Sequence edits in a nanobody designed against a glutamine amidotransferase

The target is a glutamine amidotransferase from an unclassified Cenarchaeum.

Target sequence: MILSVDNGSRYTDRLLDYLCTLNVNFETQQPPKVDTDKLHVYSSFILSGRRSNNNHTNRINSQIIHFAITHNRPLLGICYGAEMLALTMGGTIRRMQQPVYGDIQVQVTQNNPLCMHDISVFESHSYEISTIPPPLTSVGSSATCHNEIIRYGDTMVFGVQFHPEMSPDGLSLIEQFLVVEQF

Starting nanobody, numbered sequentially along the chain: QVQLVESGGGLVQAGGSLRLSCAASGRTSGIDIMGWFRQAPGKERESVAAIQWENGFTHYADSVKGRFTISRDNSKNTVYLQMNSLKPEDTAVYYCAALVRLSSSTFDLKKYWGQGTQVTVSS

This is the structural model for those sequences.
């Protein structure tokens, strides 16, 4: 069963509607309701974007990321979720001089299991992932942001700075995550 | 339905090599991933290696990285596992698995298993 963590993204309904359309087995929880002692019941995790800074939300998402890495569980961090992946593993984020909003081209920079070709995706963010330490790597970039897609080692733990739920190429990336997750 | 048939198992001395094969037959057009799992006596079945069918991307367990290589022949719907530098701890029944999309219009996946082939590595 997938745990979809609702961190308060404006785009949560699009994500959940898509997962329902695919008829996958998932549960949705907001951070205050997540029981971090029972994460072992989930096979994989999706971390949404968010609207406001909250220390409790940051702590819960970081604990989920640590659990997924330690127990070799697939994880997809979306926007804020990708930033939390970077921060949790010792990276940094920084405020961009100009926010990104709208459709953008993301180029694949390393062969990876989620994304095999350049994609057009929707972005809405004011921060970027600025540094990532090994074994985090950048596997996709854009003209405005070098760390559009990050991956932890050779695992199925990924972060995407864009909102994949908001475009056809992004939905295909989510579907690919779900295919590999179920094997 | 898909049928998976493994071959190539056997007895080998530590440091040796074996090559496993798995041929898929039946309704194979929907194969998304094929790969290998193994199960030692008294242990849970674990993932060994997998290959994504369309793009050829490969996955390996940490315990076999650098020693095992998964490959495919799309024209024969066959996956191979080249096992080099074998160790006694590689002793297990090796199972082929395929994840198959049952419909082009829905997200409906089914996992198929082979019968297993024994690999025994003597010290």
């Amino acid at each position: 069963m997938i745990l979809s963590v609702d961190n308060g993204s404006r785009y949560t309904d699009r994500l959940l509607d898509y997962l329902c359309t695919l008829n996958v087995n998932f549960e949705t929880q907001q951070p205050p309701k997540v029981d971090t002692d029972k994460l072992h019941v989930y096979s994989s995790f999706i971390l949404s974007g968010r609207r406001s800074n909250n220390n409790h939300t940051n702590r819960i998402n970081s604990q989920i990321i640590h659990f997924a890495i330690t127990h070799n569980r697939p994880l997809l961090g979306i926007c804020y979720g990708a930033e939390m992946l970077a921060l949790t593993m010792g990276g940094t984020i920084r405020r961009m001089q100009q926010p990104v909003y709208g459709d953008i081209q993301v180029q694949v920079t390393q062969n990876n299991p989620l994304c095999m070709h350049d994609i057009s995706v929707f972005e809405s963010h004011s921060y970027e992932i600025s540094t990532i330490p090994p074994p985090l790597t950048s596997v996709g970039s854009s003209a405005t942001c070098h760390n559009e897609i990050i991956r932890y080692g050779d695992t199925m733990v990924f972060g995407v700075q864009f909102h994949p739920e908001m475009s056809p190429d992004g939905l295909s990336l989510i579907e690919q995550f779900l295919v590999v997750e179920q094997f | 339905q898909v049928q998976l048939v493994e071959s190539g198992g056997g007895l080998v001395q530590a440091g040796g090599s074996l090559r496993l094969s798995c041929a898929a037959s039946g309704r194979t057009s929907g194969i998304d991933i094929m790969g290998w799992f193994r199960q030692a006596p008294g242990k849970e079945r674990e993932s060994v290696a997998a290959i994504q069918w369309e793009n050829g991307f490969t996955h390996y367990a940490d315990s076999v990285k650098g020693r095992f290589t998964i490959s495919r022949d799309n024209s024969k719907n066959t996956v191979y596992l080249q096992m080099n530098s074998l160790k006694p701890e590689d002793t297990a029944v090796y199972y082929c698995a395929a994840l198959v999309r049952l419909s082009s219009s829905t997200f409906d996946l089914k996992k198929y298993w082979g019968q297993g082939t024994q690999v025994t590595v003597s010290s």

All structures and effects described here come from computational prediction, not measurement.

The first candidate combines A97I and F107Y in the binder's CDR3. A97 touches target F183, while F107 lies against target L22, V24, E175, L178 and V179. The variant is predicted to bind far less strongly than the starting design, which is retained. No reliable complex is predicted. Crowding at 97 or a hydroxyl in a mostly nonpolar patch could be responsible, but the edits cannot be separated.

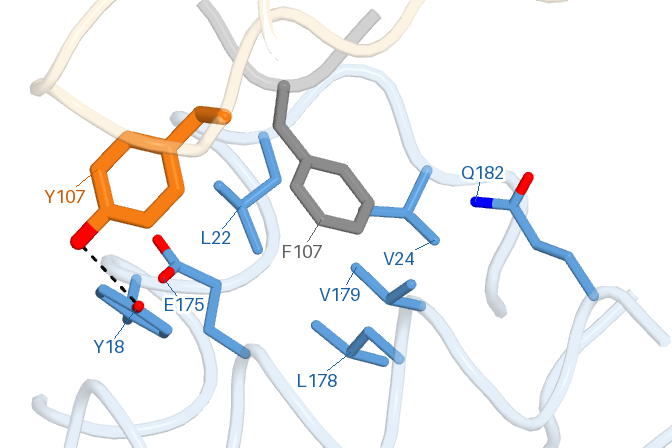
F107Y (old side chain gray, new orange) among target residues (blue) including L22, V24, L178 and V179. Here and below, any dashes link polar atoms that lie close in one sampled model; only those that persist from model to model count as bonds in the text.

K110E reverses the charge of a CDR3 residue with no stable target contact. Its predicted binding outperforms the starting design, and the edit is carried forward. E110 also forms no lasting contact, and binder I33 loses target V180, so the contacts do not explain the gain.

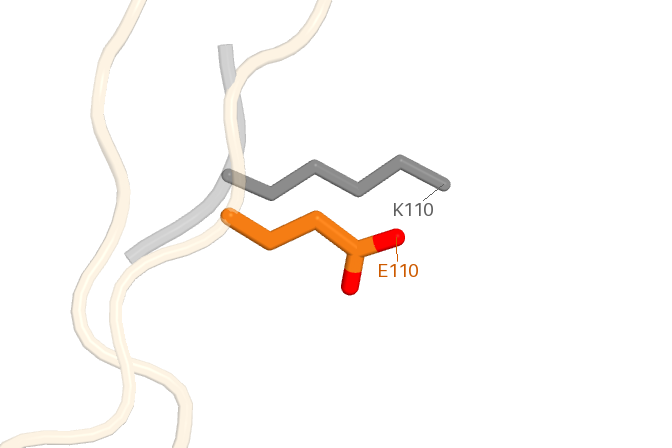
K110E, with no target residue near enough to be drawn.

F107L shrinks the CDR3 side chain lying against target L22, V24, E175, L178 and V179. The edit leaves predicted affinity about as it is, and F107 stays. Leucine keeps these partners except E175 and adds a backbone hydrogen bond with L22, while binder I33 regains target V180 and binder T106 meets target N23. This patch appears to accept a nonpolar side chain without requiring a ring.

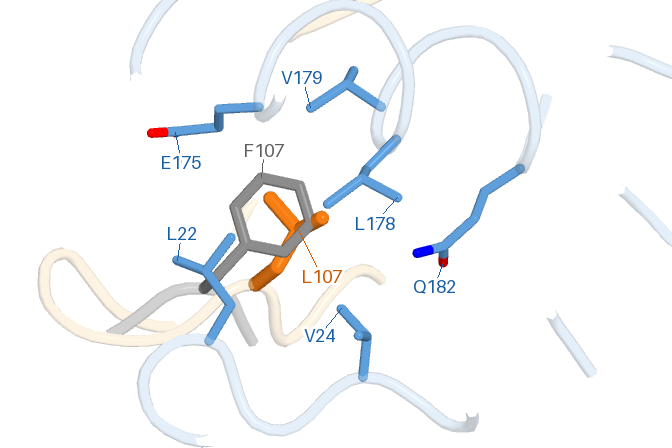
F107L beside target L22, V24, L178 and V179.

The next candidate joins E54K and F57Y in CDR2 with A97E in CDR3. E54 has no regular partner, F57 rests on target N111, N112 and P113, and A97 touches target F183. The variant is expected to bind far less strongly than the best design so far and is dropped. It cannot be placed reliably on the target. A charge buried against F183 is a plausible cause, though no edit is isolated here.

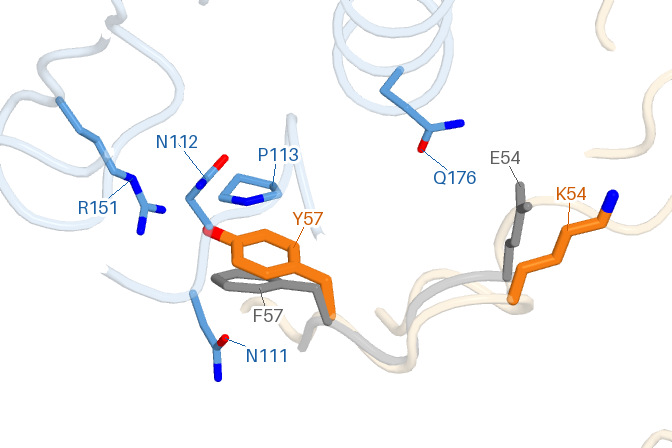
F57Y and E54K laid onto the earlier design's pose, with target N111, N112, P113, R151 and Q176.

F57E substitutes an acid for the CDR2 ring resting on target N111, N112 and P113. Its modelled binding falls far below the best design so far, and F57 stays. Glutamate keeps these neighbors and hydrogen bonds to N111, and nearby CDR2 residues gain contacts. However, binder I33, Q52 and F107 lose target V179, V180 and V24, respectively. The new polar contacts apparently cannot replace the ring and the lost nonpolar packing.

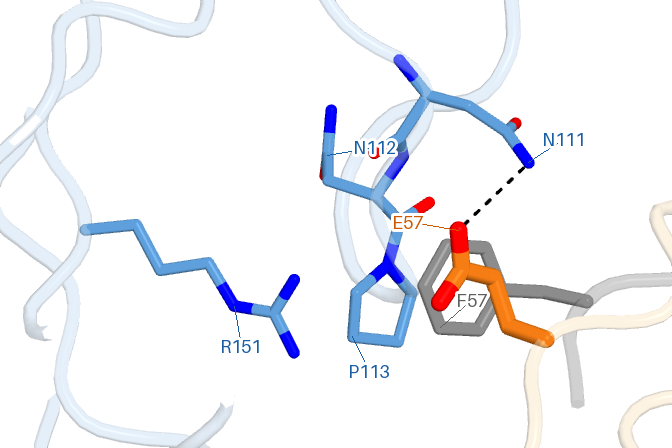
F57E with target N111, N112, P113 and R151.

D32L in CDR1 is paired with D108E in CDR3. D32 touches target V179, whereas D108 has no persistent contact. The pair improves predicted affinity, and both edits are kept. L32 still meets V179, and E108 gains no partner. Leucine plausibly suits the nonpolar valine better than a carboxylate does, but either edit could contribute.

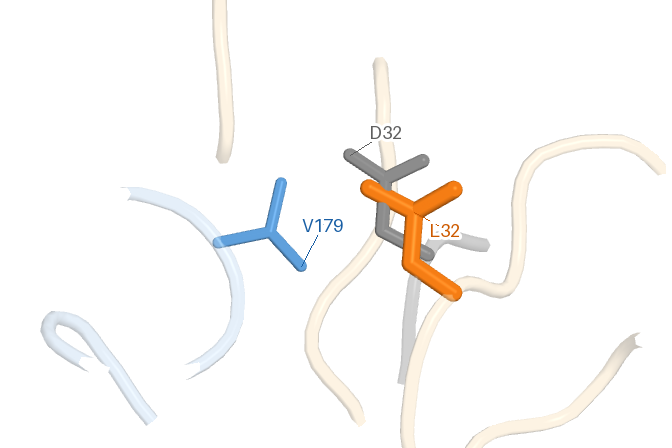
D32L next to target V179.

I33T places a smaller, more polar residue where CDR1 touches target V179, V180 and F183. The variant is predicted to bind much less strongly than the best design so far and is set aside. Threonine retains only F183, and binder H59 loses target P113. The loss likely reflects poorer coverage of the target's hydrophobic helix face.

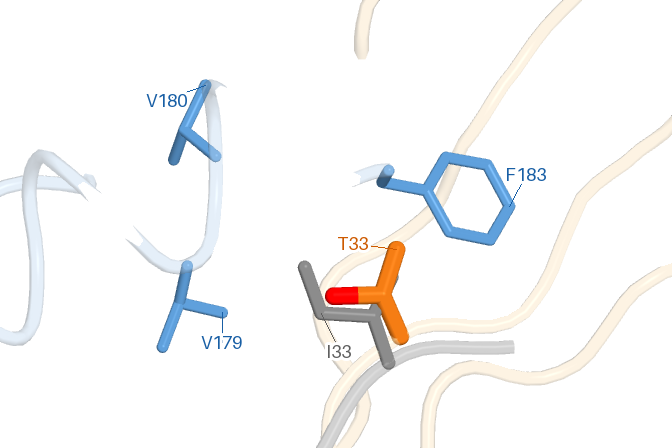
I33T with target V179, V180 and F183.

I33M replaces the same isoleucine, against target V179, V180 and F183, with a longer, unbranched side chain. Its computed binding outperforms the best design so far, and M33 is adopted. Its partners are unchanged, so contacts alone do not explain the gain. Flexible, nonpolar methionine may fit this surface more closely.

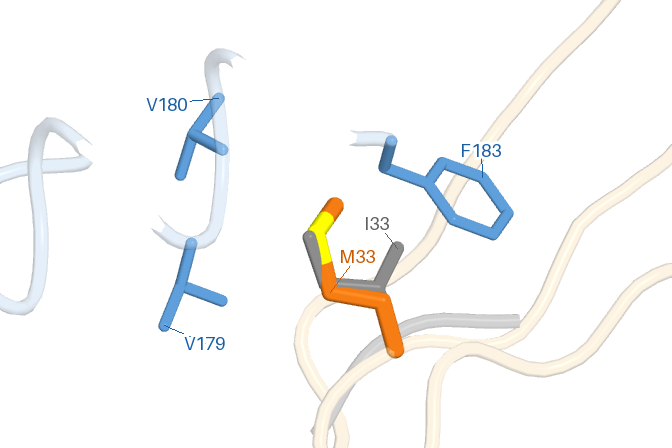
I33M with target V179, V180 and F183.

L32F enlarges the CDR1 residue touching target V179. The edit sharply weakens predicted affinity, and L32 stays. No dependable bound arrangement emerges. Because both aspartate and leucine are accommodated here, the rigid ring may simply be too large.

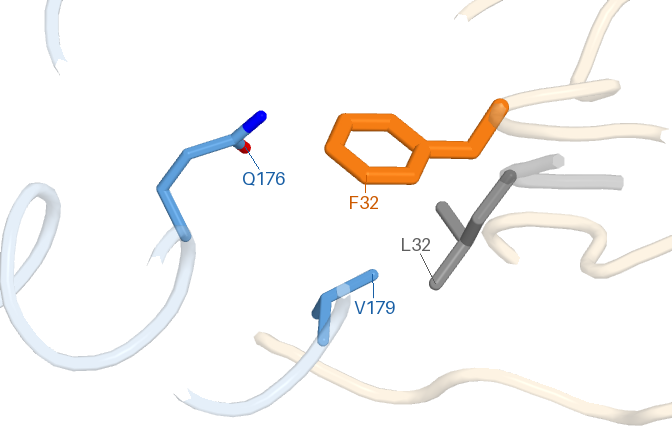
L32F near target Q176 and V179.

Another candidate combines N55D and T58P in CDR2 with S105R in CDR3. Of the old residues, only N55 consistently touches the target, at M116. The variant is predicted to bind more strongly than the best design so far, and all three edits are carried forward. D55 remains on M116, while P58 and R105 make no stable contact. Loop stiffening by proline or altered electrostatics might help, but the contacts single out no cause.

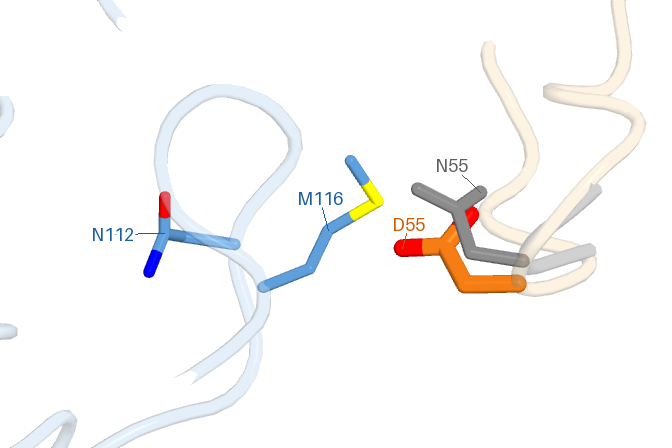
N55D with target N112 and M116.

H59V shortens a CDR2 side chain that leans on target P113. Its predicted binding underperforms the best design so far by a wide margin, and H59 is retained. Valine has no lasting target contact, suggesting that histidine's reach and flat ring matter for meeting the proline.

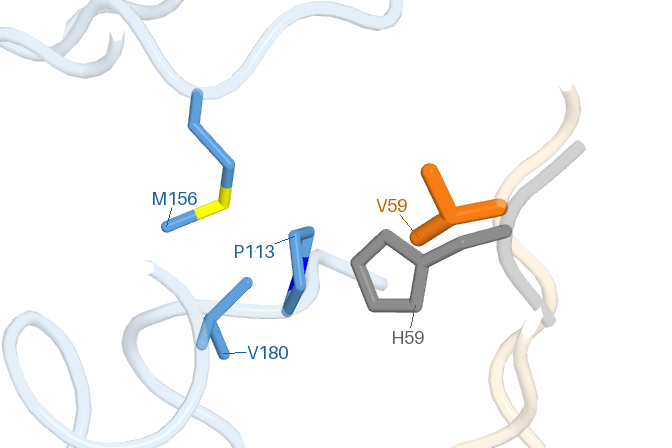
H59V near target P113, M156 and V180.

F57Y, now alone, adds a hydroxyl to the binder ring lying on target N111, N112 and P113. The edit leaves expected affinity essentially unchanged and is not adopted. Tyrosine preserves the packing and hydrogen bonds to target R151, a bond that may only repay the cost of displacing water. Taken with F57E, this suggests that the ring is what matters. It also points toward the other edits in the earlier E54K, F57Y and A97E candidate as the source of that loss.

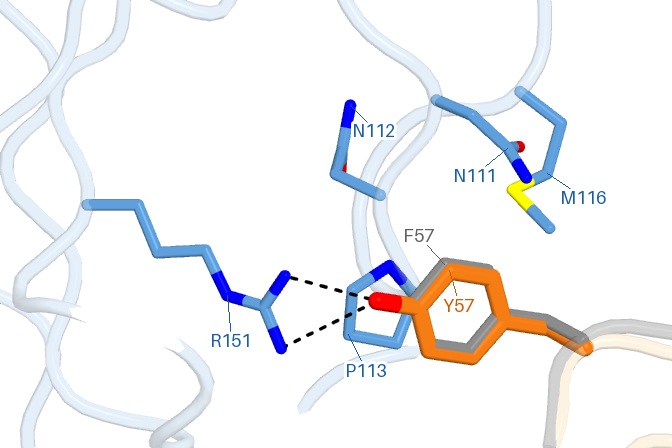
F57Y with target N111, N112, P113, M116 and R151.

L99F enlarges a CDR3 residue touching target V179 and F183. The variant is expected to bind far less strongly than the best design so far and is discarded. F99 keeps F183 but exchanges V179 for target Q182. Binder A97 loses F183, binder L109 loses V179, and binder K111 loses its hydrogen bond to the F183 backbone. Despite added CDR2 contacts, the ring seems to disrupt the seating of CDR3.

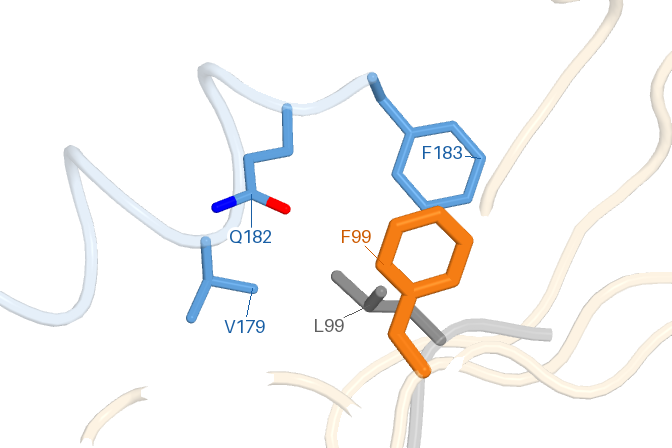
L99F with target V179, Q182 and F183.

L99V instead shortens the leucine spanning target V179 and F183. Its modelled binding underperforms the best design so far, and L99 stays. Valine likewise trades V179 for target Q182. Binder K111 shifts from F183 to the Q182 backbone, and binder F107 loses target V24, although binder S47 gains a hydrogen bond to F183. Since both a larger and a smaller residue lose V179, leucine's shape appears well matched here.

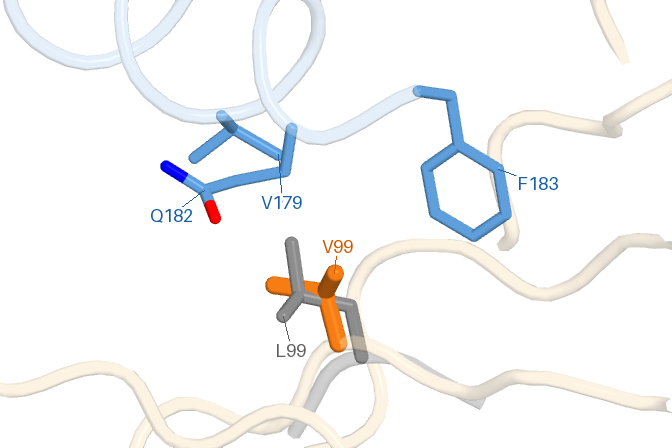
L99V with target V179, Q182 and F183.

M33L in CDR1 comes with L109E in CDR3. At this stage M33 touches target V179 and F183, and L109 touches V179. The pair greatly weakens predicted affinity, and neither edit is kept. L33 holds the same partners, but E109 leaves V179, hydrogen bonds to target Q182 and sits near the negative charge of target E175. Binder L99 and F107 also shift, giving up nonpolar partners. Repulsion and lost packing are likely causes, though M33L may contribute.

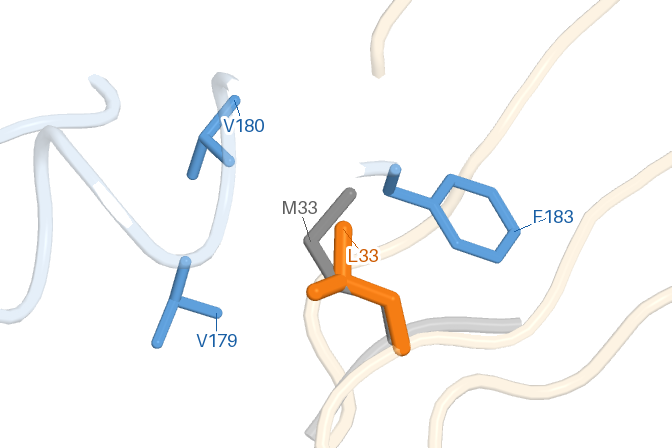
M33L with target V179, V180 and F183.

D55G removes the CDR2 side chain that touches target M116. The variant is predicted to bind less strongly than the best design so far, and D55 stays. Glycine makes no consistent contact, so the cost may come from lost packing on M116 or from a looser loop.

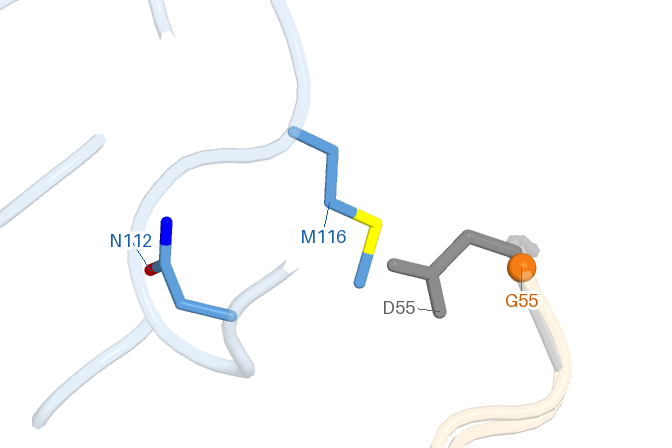
D55G with target N112 and M116.

G35A adds a methyl group to a CDR1 position that only grazes target F183. Its computed binding falls below the best design so far, and G35 is retained. Alanine contacts F183, but binder K111 moves its hydrogen bond from F183 to target Q182, and binder L109 loses target V179. The methyl may occupy space that F183 needs.

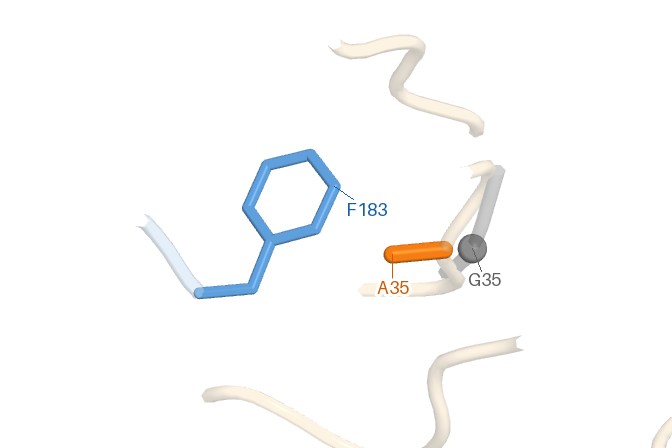
G35A beside target F183.

The best design overall carries D32L, I33M, N55D, T58P, S105R, D108E and K110E. Its interface is confidently modelled, and it is predicted to bind far more strongly than the starting design.

Final sequence: QVQLVESGGGLVQAGGSLRLSCAASGRTSGILMMGWFRQAPGKERESVAAIQWEDGFPHYADSVKGRFTISRDNSKNTVYLQMNSLKPEDTAVYYCAALVRLSSRTFELEKYWGQGTQVTVSS

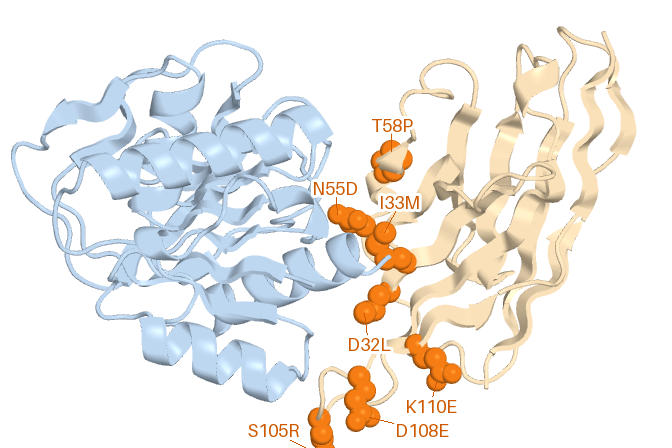
The final complex, with the target pale blue, the binder pale orange and side chains that differ from the start as orange spheres.

The predictions favor a binder that covers target V179 and F183 with closely fitted nonpolar side chains: leucine at binder positions 32, 99 and 109, and methionine at 33. Binder F37, A50 and A97 surround F183, G35 appears to leave it room, and K111 hydrogen bonds to its backbone. Phenylalanine or leucine at binder 107 suits the patch formed by target L22, V24 and L178. The target loop from N111 to M116 favors an aromatic ring at binder 57, histidine at 59 and a side chain at 55 that reaches M116. Binder R101 and K65 form salt bridges with target E175 and D154, although no edit tests them.

The predictions disfavor phenylalanine at binder 32 or 99, added bulk at 35, the shorter side chains tried at 33, 55, 59 and 99, and an acid at 57. Combined edits also cast doubt on larger or charged residues at 97 and an acid at 109. Across these candidates, preserving nonpolar fit appears to matter more than adding hydrogen bonds.